# Designing a nanobody against SdhE

The target is FAD assembly factor SdhE from Chromatiaceae: MNAIQPDANDCMTLPRLRWQCRRGMLELDELLGRFLDCGYPELSPAEQRAFVALLETADPQLHDWFMARSQPPEPSQRALIAHILAVAQAAPHPR

The starting nanobody, numbered sequentially like the target, is: EVQLVESGGGLVQAGGSLRLSCVASGISVSSSILAWYRQPPGNERDWVATILARATVYADSVKGRFTVSRDNAKNTLYLQMNSLEPEDTATYYCWDDEKEIWGQGTLVTVSS

Here is the predicted structure of the unmutated complex.
């Protein structure tokens, strides 16, 4: 018997992903946290898997991608970085 | 089985336009991460564009001239190429990111 989880959940996105989005850098934490709230639920399953894989990137490299100091090598990474930034632009900049 | 089949390539004059198609089977274009690549003669494959459900990203060399779209009813991805230049001459491929599958390619030749 399913002991506890509500049917509305799409697996283990909630506490585990939020923990993985906490990088200890203010800019990354705000971008990734915003995206987890506002963008991630609207991703397809393939895109959600690609986002989870993106979180395996080391913090300095991920920061460089967001700051456009370098380009991600993979097409899904490039598209996701751009999308995460676009979601941030759709809302007030956090301070 | 996943298949991607490109078509629509041909000979076109510089400044012209062409629309390429990539018909998919075994996946849904509406929920897949798909990309266009091209391989100029004698060169390696270059990334052109990637489409997500809610975003499309283009290489700098094609921004403003190329547009990616899809027709979910036909399970087809399109590449609309405008203001074509001889440097756009290449075999164009579509690519599925998750399955790591290429299409066969379609040749575009841009004459001056």
């Amino acid at each position: 018997m399913n002991a506890i989880q509500p049917d509305a959940n799409d697996c283990m996105t909630l506490p585990r992903l939020r923990w993985q989005c906490r990088r200890g850098m203010l800019e990354l934490d705000e971008l990734l946290g915003r995206f987890l709230d506002c963008g991630y639920p609207e991703l397809s399953p393939a895109e959600q898997r690609a986002f989870v894989a993106l979180l395996e990137t080391a913090d300095p490299q991920l920061h460089d991608w967001f700051m456009a100091r370098s380009q991600p090598p993979e097409p899904s990474q490039r598209a996701l970085i751009a999308h995460i930034l676009a979601v941030a632009q759709a809302a007030p900049h956090p301070r | 089985e996943v298949q991607l089949v490109e078509s629509g390539g041909g000979l076109v004059q510089a400044g012209g336009s062409l629309r390429l198609s990539c018909v998919a089977s075994g996946i849904s274009v509406s929920s897949s991460i798909l990309a266009w690549y091209r391989q100029p003669p004698g060169n390696e494959r270059d990334w052109v564009a990637t489409i997500l459900a809610r975003a499309t990203v283009y290489a700098d060399s094609v921004k403003g001239r190329f547009t990616v779209s899809r027709d979910n009813a036909k399970n087809t991805l399109y590449l609309q190429m405008n203001s074509l230049e001889p440097e756009d001459t290449a075999t164009y491929y579509c690519w599925d990111d998750e399955k790591e599958i290429w299409g066969q390619g379609t040749l575009v030749t841009v004459s001056s």

All structures and effects on binding here are a model's predictions, presumably reasonable but not measured.

## The CDR loops along the target's helices

The first candidate is S31T+I33A+E98Q. In the binder's CDR1, S31 makes a backbone hydrogen bond to target S44 and I33 rests against target E47, while E98 in CDR3 forms a salt bridge with target R49. The combination is predicted to be very harmful, and the starting design remains the incumbent. No reliable pose emerges, perhaps because packing and a charge pair are given up together.

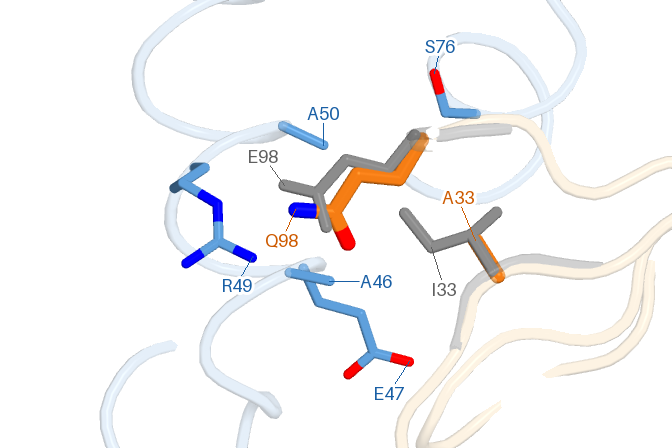
E98Q and I33A, overlaid on the earlier pose near target E47 and R49, with old side chains gray, new ones orange and target residues blue. Only one of the repeated predictions is pictured each time, with dashes for its possible hydrogen bonds; a bond that most other predictions lack is treated as absent in the text.

A53Y changes a CDR2 alanine whose backbone hydrogen-bonds to target E47. This candidate is expected to be a much weaker binder. The model cannot place it with confidence, which suggests that a backbone lying so close to the target leaves no room for an aromatic ring.

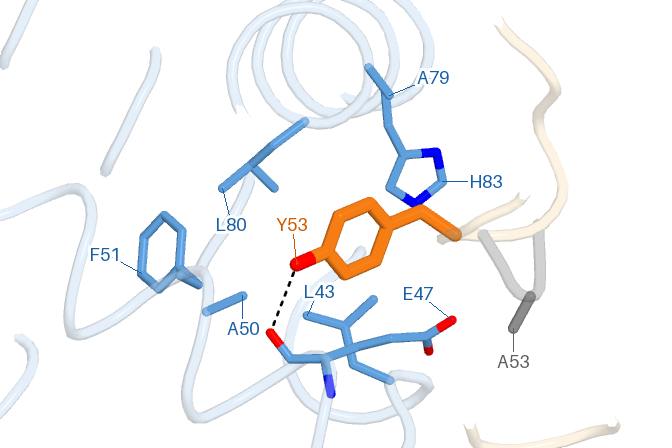
A53Y beside target E47, L80 and H83.

A53R+V57W+D97H alters the same alanine, along with V57, which lies against target A79, and D97 in CDR3, which hydrogen-bonds to target S76. The predicted effect is severely harmful. The pose is uncertain, and crowding is plausible with all three side chains enlarged, though none can be singled out.

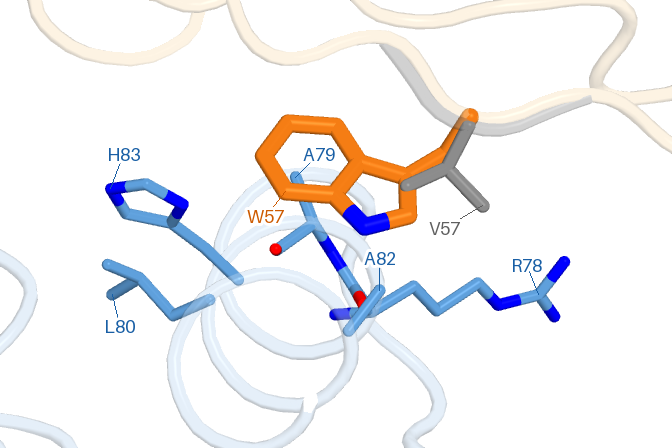
V57W, overlaid on the earlier pose near target R78, A79 and A82.

## CDR2 around target E47 and H83

In T50D+L52G+R54L, the binder's T50 starts against target A79, L52 against target E47, A79 and H83, and R54 in a salt bridge with target E42. Much weaker binding is expected. No dependable pose results, possibly because the loop loses a leucine and a salt bridge while gaining a carboxylate beside a nonpolar residue.

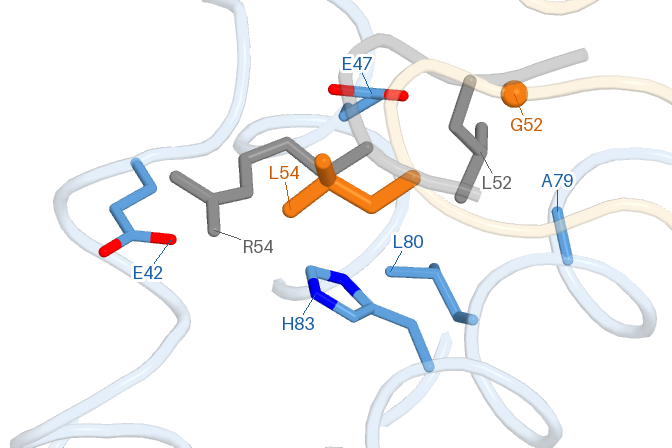
R54L and L52G near target E42, E47 and H83.

L52S+A53G+R54K revisits that leucine and arginine, plus the alanine bonded to target E47. It is predicted to be harmless but no real gain, so the incumbent stays. Binder S52 now hydrogen-bonds to target E47, G53 keeps the backbone bond, and K54 keeps the salt bridge to target E42. In the framework, A35 takes over from W47 against target P75. Preserved and new polar contacts may offset the lost leucine packing.

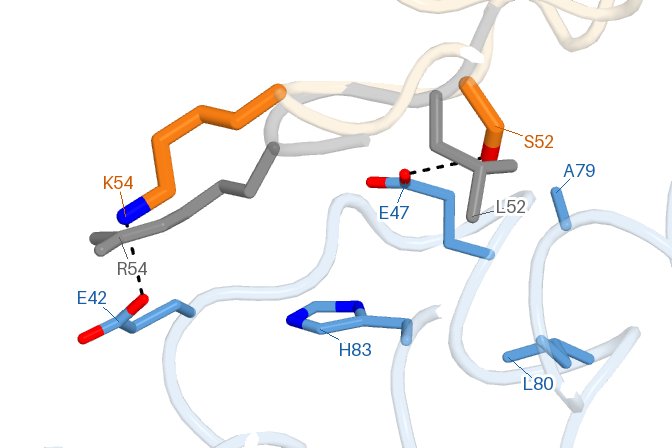
L52S and R54K near target E42 and E47.

R54I replaces only the arginine paired with target E42. The substitution is predicted to be helpful and is carried forward. Binder I54 nestles against target E47, L80 and H83 and makes a backbone hydrogen bond to E47. That fit seems to outweigh losing the salt bridge and the contacts of binder S31, T50 and A55 with target S44, A79 and H83, respectively.

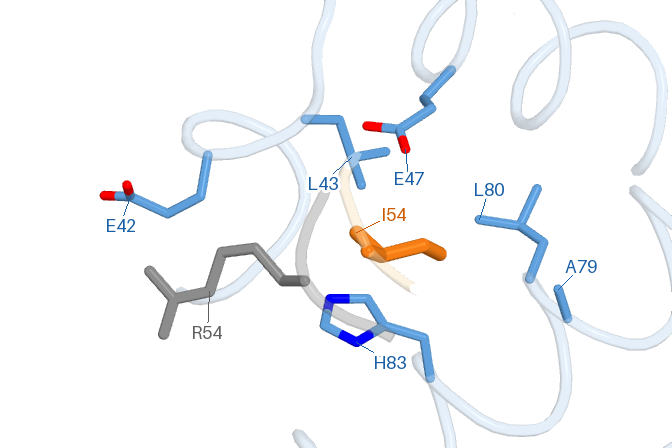
R54I among target E42, E47, L80 and H83.

## The CDR3 edge and the CDR2 core

E100K reverses the charge of a CDR3 residue with no consistent target contact. The prediction is that it is very harmful. No trustworthy pose is found, and the contacts do not explain why.

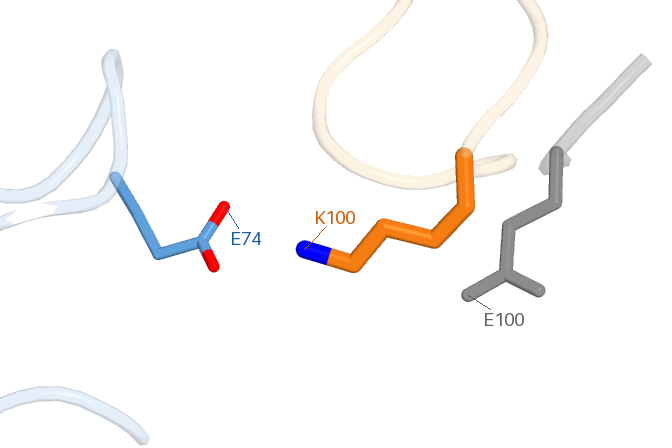
E100K with target E74.

T50V+L52K+A53K returns to CDR2, where T50 now only grazes target P75, L52 lies against target E47 and A79, and A53 bonds to E47. A far weaker binder is expected, and the incumbent holds. The complex cannot be modelled confidently. Lysines might seem suited to a nearby glutamate, but these may be too long for the space, or too costly to bury.

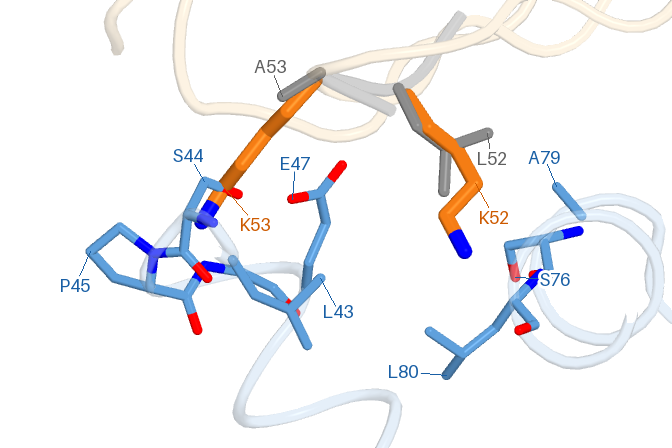
L52K and A53K, overlaid on the earlier pose near target E47, A79 and L80.

## CDR1 beside target S44, and binder position 54

S31R+I33T+I54P changes S31, now just brushing target S44 and A46; I33, against target A46 and E47; and I54, against target E47, L80 and H83. Together these are predicted to be very harmful. There is no credible pose to inspect, but proline lacks the amide hydrogen that a backbone bond to target E47 would probably need.

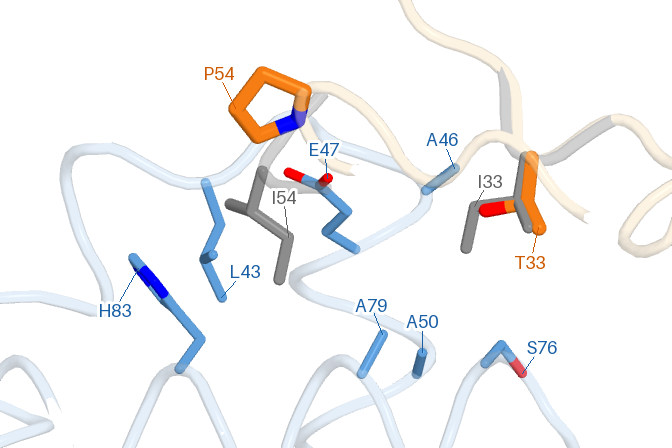
I54P and I33T, overlaid on the earlier pose near target A46, E47 and H83.

S31G removes the side chain of the serine that brushes target S44 and A46. This candidate is expected to be a stronger binder and becomes the incumbent. Glycine touches the same residues just as lightly, so contacts do not explain the gain; its backbone freedom may help CDR1 settle.

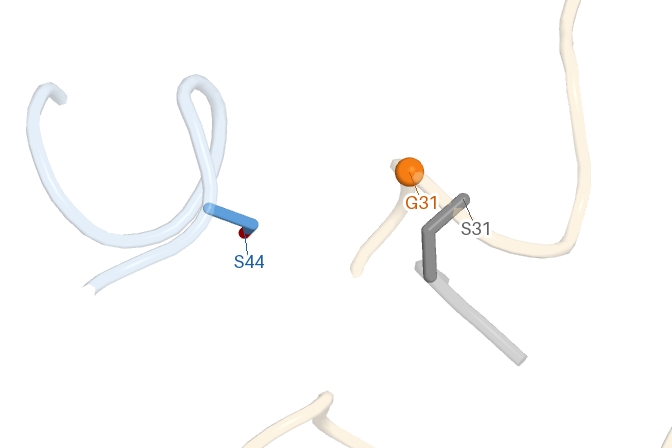
S31G beside target S44.

I54V trims one carbon from the isoleucine lying against target E47, L80 and H83. Small as it is, the substitution is predicted to be very harmful. The pose shifts: binder V54 meets target E42 and H83, losing L80 and the backbone bond to E47. Binder I33 trades target A46 for S76, and binder W47 moves to target R78 as Y37 takes its place on P75. In this background, isoleucine's extra reach apparently holds the loop in position.

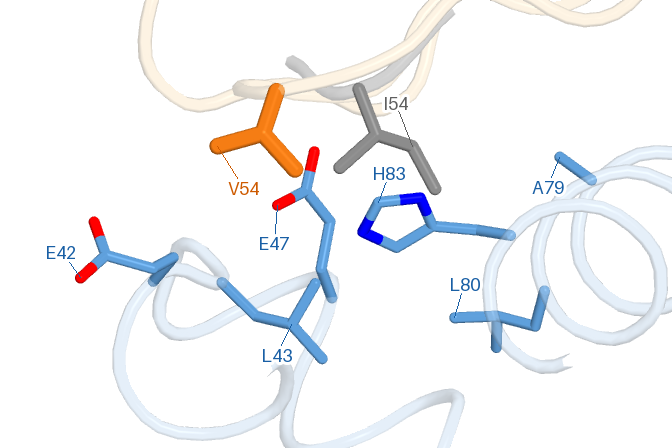
I54V near target E42, E47, L80 and H83.

S32W enlarges a CDR1 serine that only skims target A46. Binding is expected to be far weaker. The model finds no convincing pose; the indole may crowd the target or distort the loop.

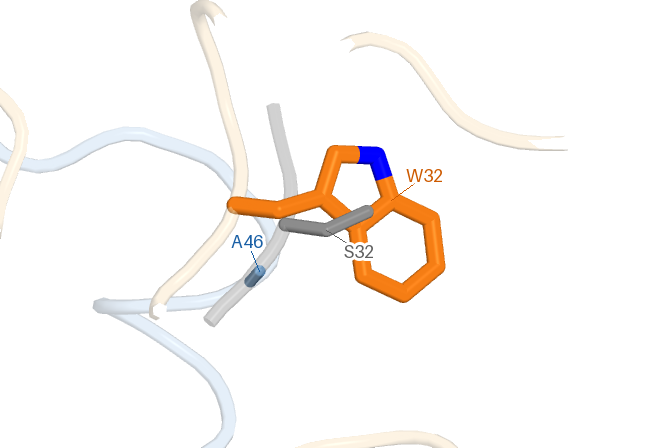
S32W beside target A46.

G31Q+I33W+I54S changes the glycine near target S44, the isoleucine on target A46 and E47, and the isoleucine reaching target L80. The set is predicted to be highly harmful. Its placement is unreliable, and either added bulk in CDR1 or lost packing in CDR2 could be responsible.

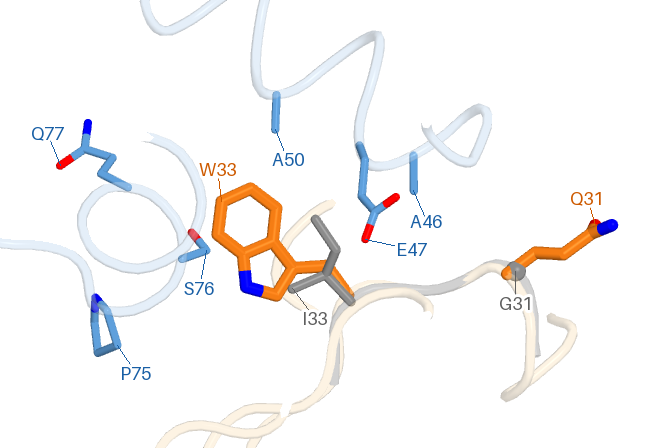
I33W and G31Q, overlaid on the earlier pose near target A46, E47 and S76.

## CDR2 and CDR3 across the site

G31W+I54Y+D97H puts aromatic rings in place of G31, near target S44; I54, against target L80 and H83; and D97, which hydrogen-bonds to target S76 but sits near the like-charged target E74. The candidate is expected to bind much more weakly. No firm pose appears, so any relief of repulsion may be swamped by bulk or the lost hydrogen bond.

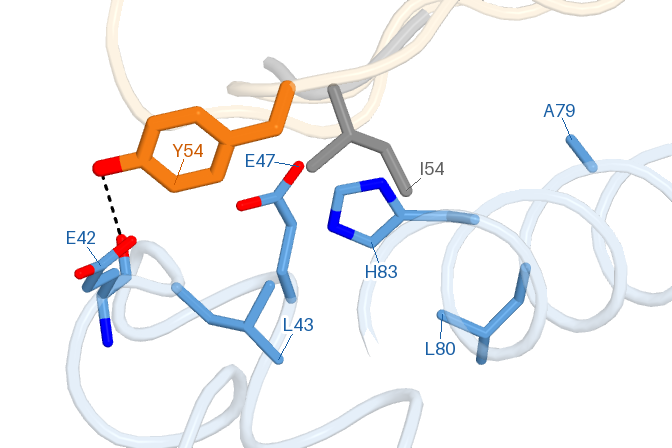
I54Y near target E47, L80 and H83.

I54S, on its own, puts a small polar residue where isoleucine meets target E47, L80 and H83. It is predicted to be strongly harmful. The model settles on no pose, suggesting, as valine did, that this incumbent depends on the isoleucine's packing.

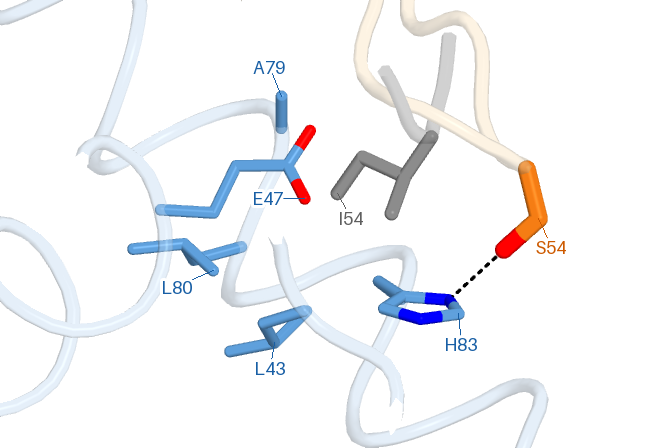
I54S near target E47, L80 and H83.

G31S+I54T+D97Q restores serine near target S44 and replaces both that isoleucine and the aspartate bonded to target S76. Expected binding is far weaker, and the incumbent is unchanged. The pose is again uncertain. Threonine is branched like isoleucine but shorter and polar, so lost packing is a reasonable suspect, although the other substitutions may contribute.

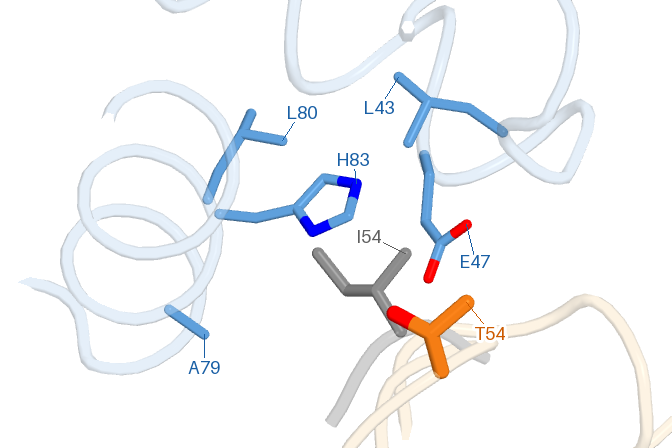
I54T, overlaid on the earlier pose near target E47, L80 and H83.

I54S+T56K+E98D changes the isoleucine against target L80 and H83, a CDR2 threonine with no lasting target contact, and the glutamate that lies along target R49 in a salt bridge. This candidate is expected to be a much stronger binder and becomes the incumbent.

Binder S54 only grazes target H83 and K56 makes no lasting contact, while D98 keeps the salt bridge and takes over from binder I33 against target A46. Binder G31 gains a backbone hydrogen bond to target S44, L52 reaches target L80, A53 meets target H83, and D97 no longer sits close to target E74. Since I54S alone is predicted to be harmful, the rescue comes from T56K, E98D or both. The shorter aspartate may draw the binder into a fit where neighboring residues do the isoleucine's job.

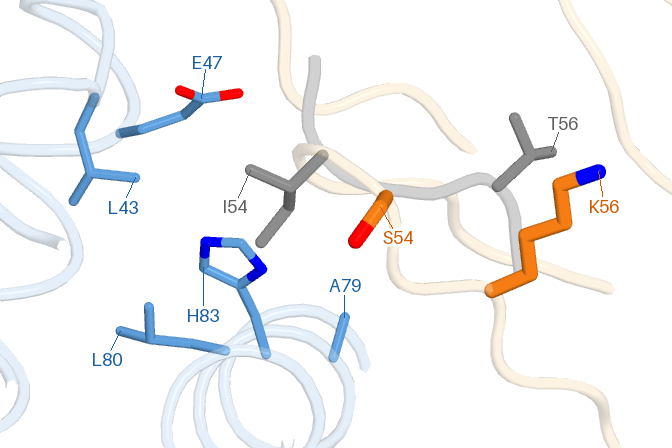
I54S and T56K near target E47, L80 and H83.

## What the target wants from a binder

The best design carries S31G+R54S+T56K+E98D relative to the start. It has a confidently modelled interface and is expected to be a much stronger binder: EVQLVESGGGLVQAGGSLRLSCVASGISVSGSILAWYRQPPGNERDWVATILASAKVYADSVKGRFTVSRDNAKNTLYLQMNSLEPEDTATYYCWDDDKEIWGQGTLVTVSS

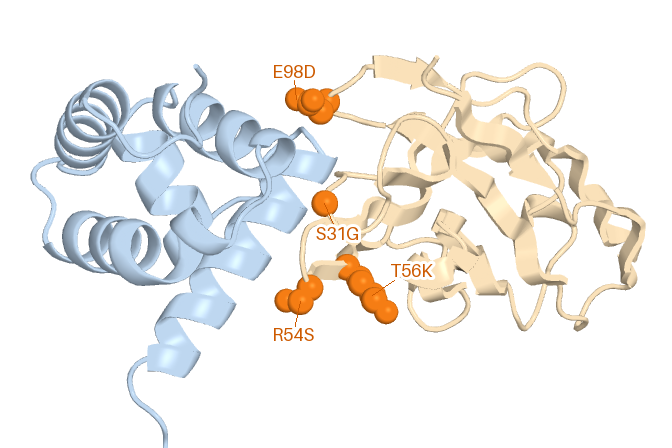
The whole final complex, with the target pale blue, the binder pale orange and side chains that differ from the start as orange spheres.

The predictions favor a compact CDR2 against target E47 and the helix bearing A79, L80, A82 and H83. Binder L52, A53, A55 and V57 supply mostly small or aliphatic packing, and position 53 keeps its backbone bond to target E47 as alanine or glycine. On the flanks, the predictions favor glycine at binder 31 beside target S44, isoleucine at 33 against target E47, framework W47 on target P75, and an acidic residue at 98 for target R49, aspartate in the best design.

Binder position 54 depends on context: isoleucine is favored while it supplies the packing on target L80 and H83, and serine only alongside T56K+E98D. The predictions argue against aromatic bulk at binder 32 or 53, charge reversal at 100, and shrinking I54 in isolation. Large residues at binder 31 and 33 and replacements of D97 also look unfavorable, but appear only in combinations, so that warning is less certain.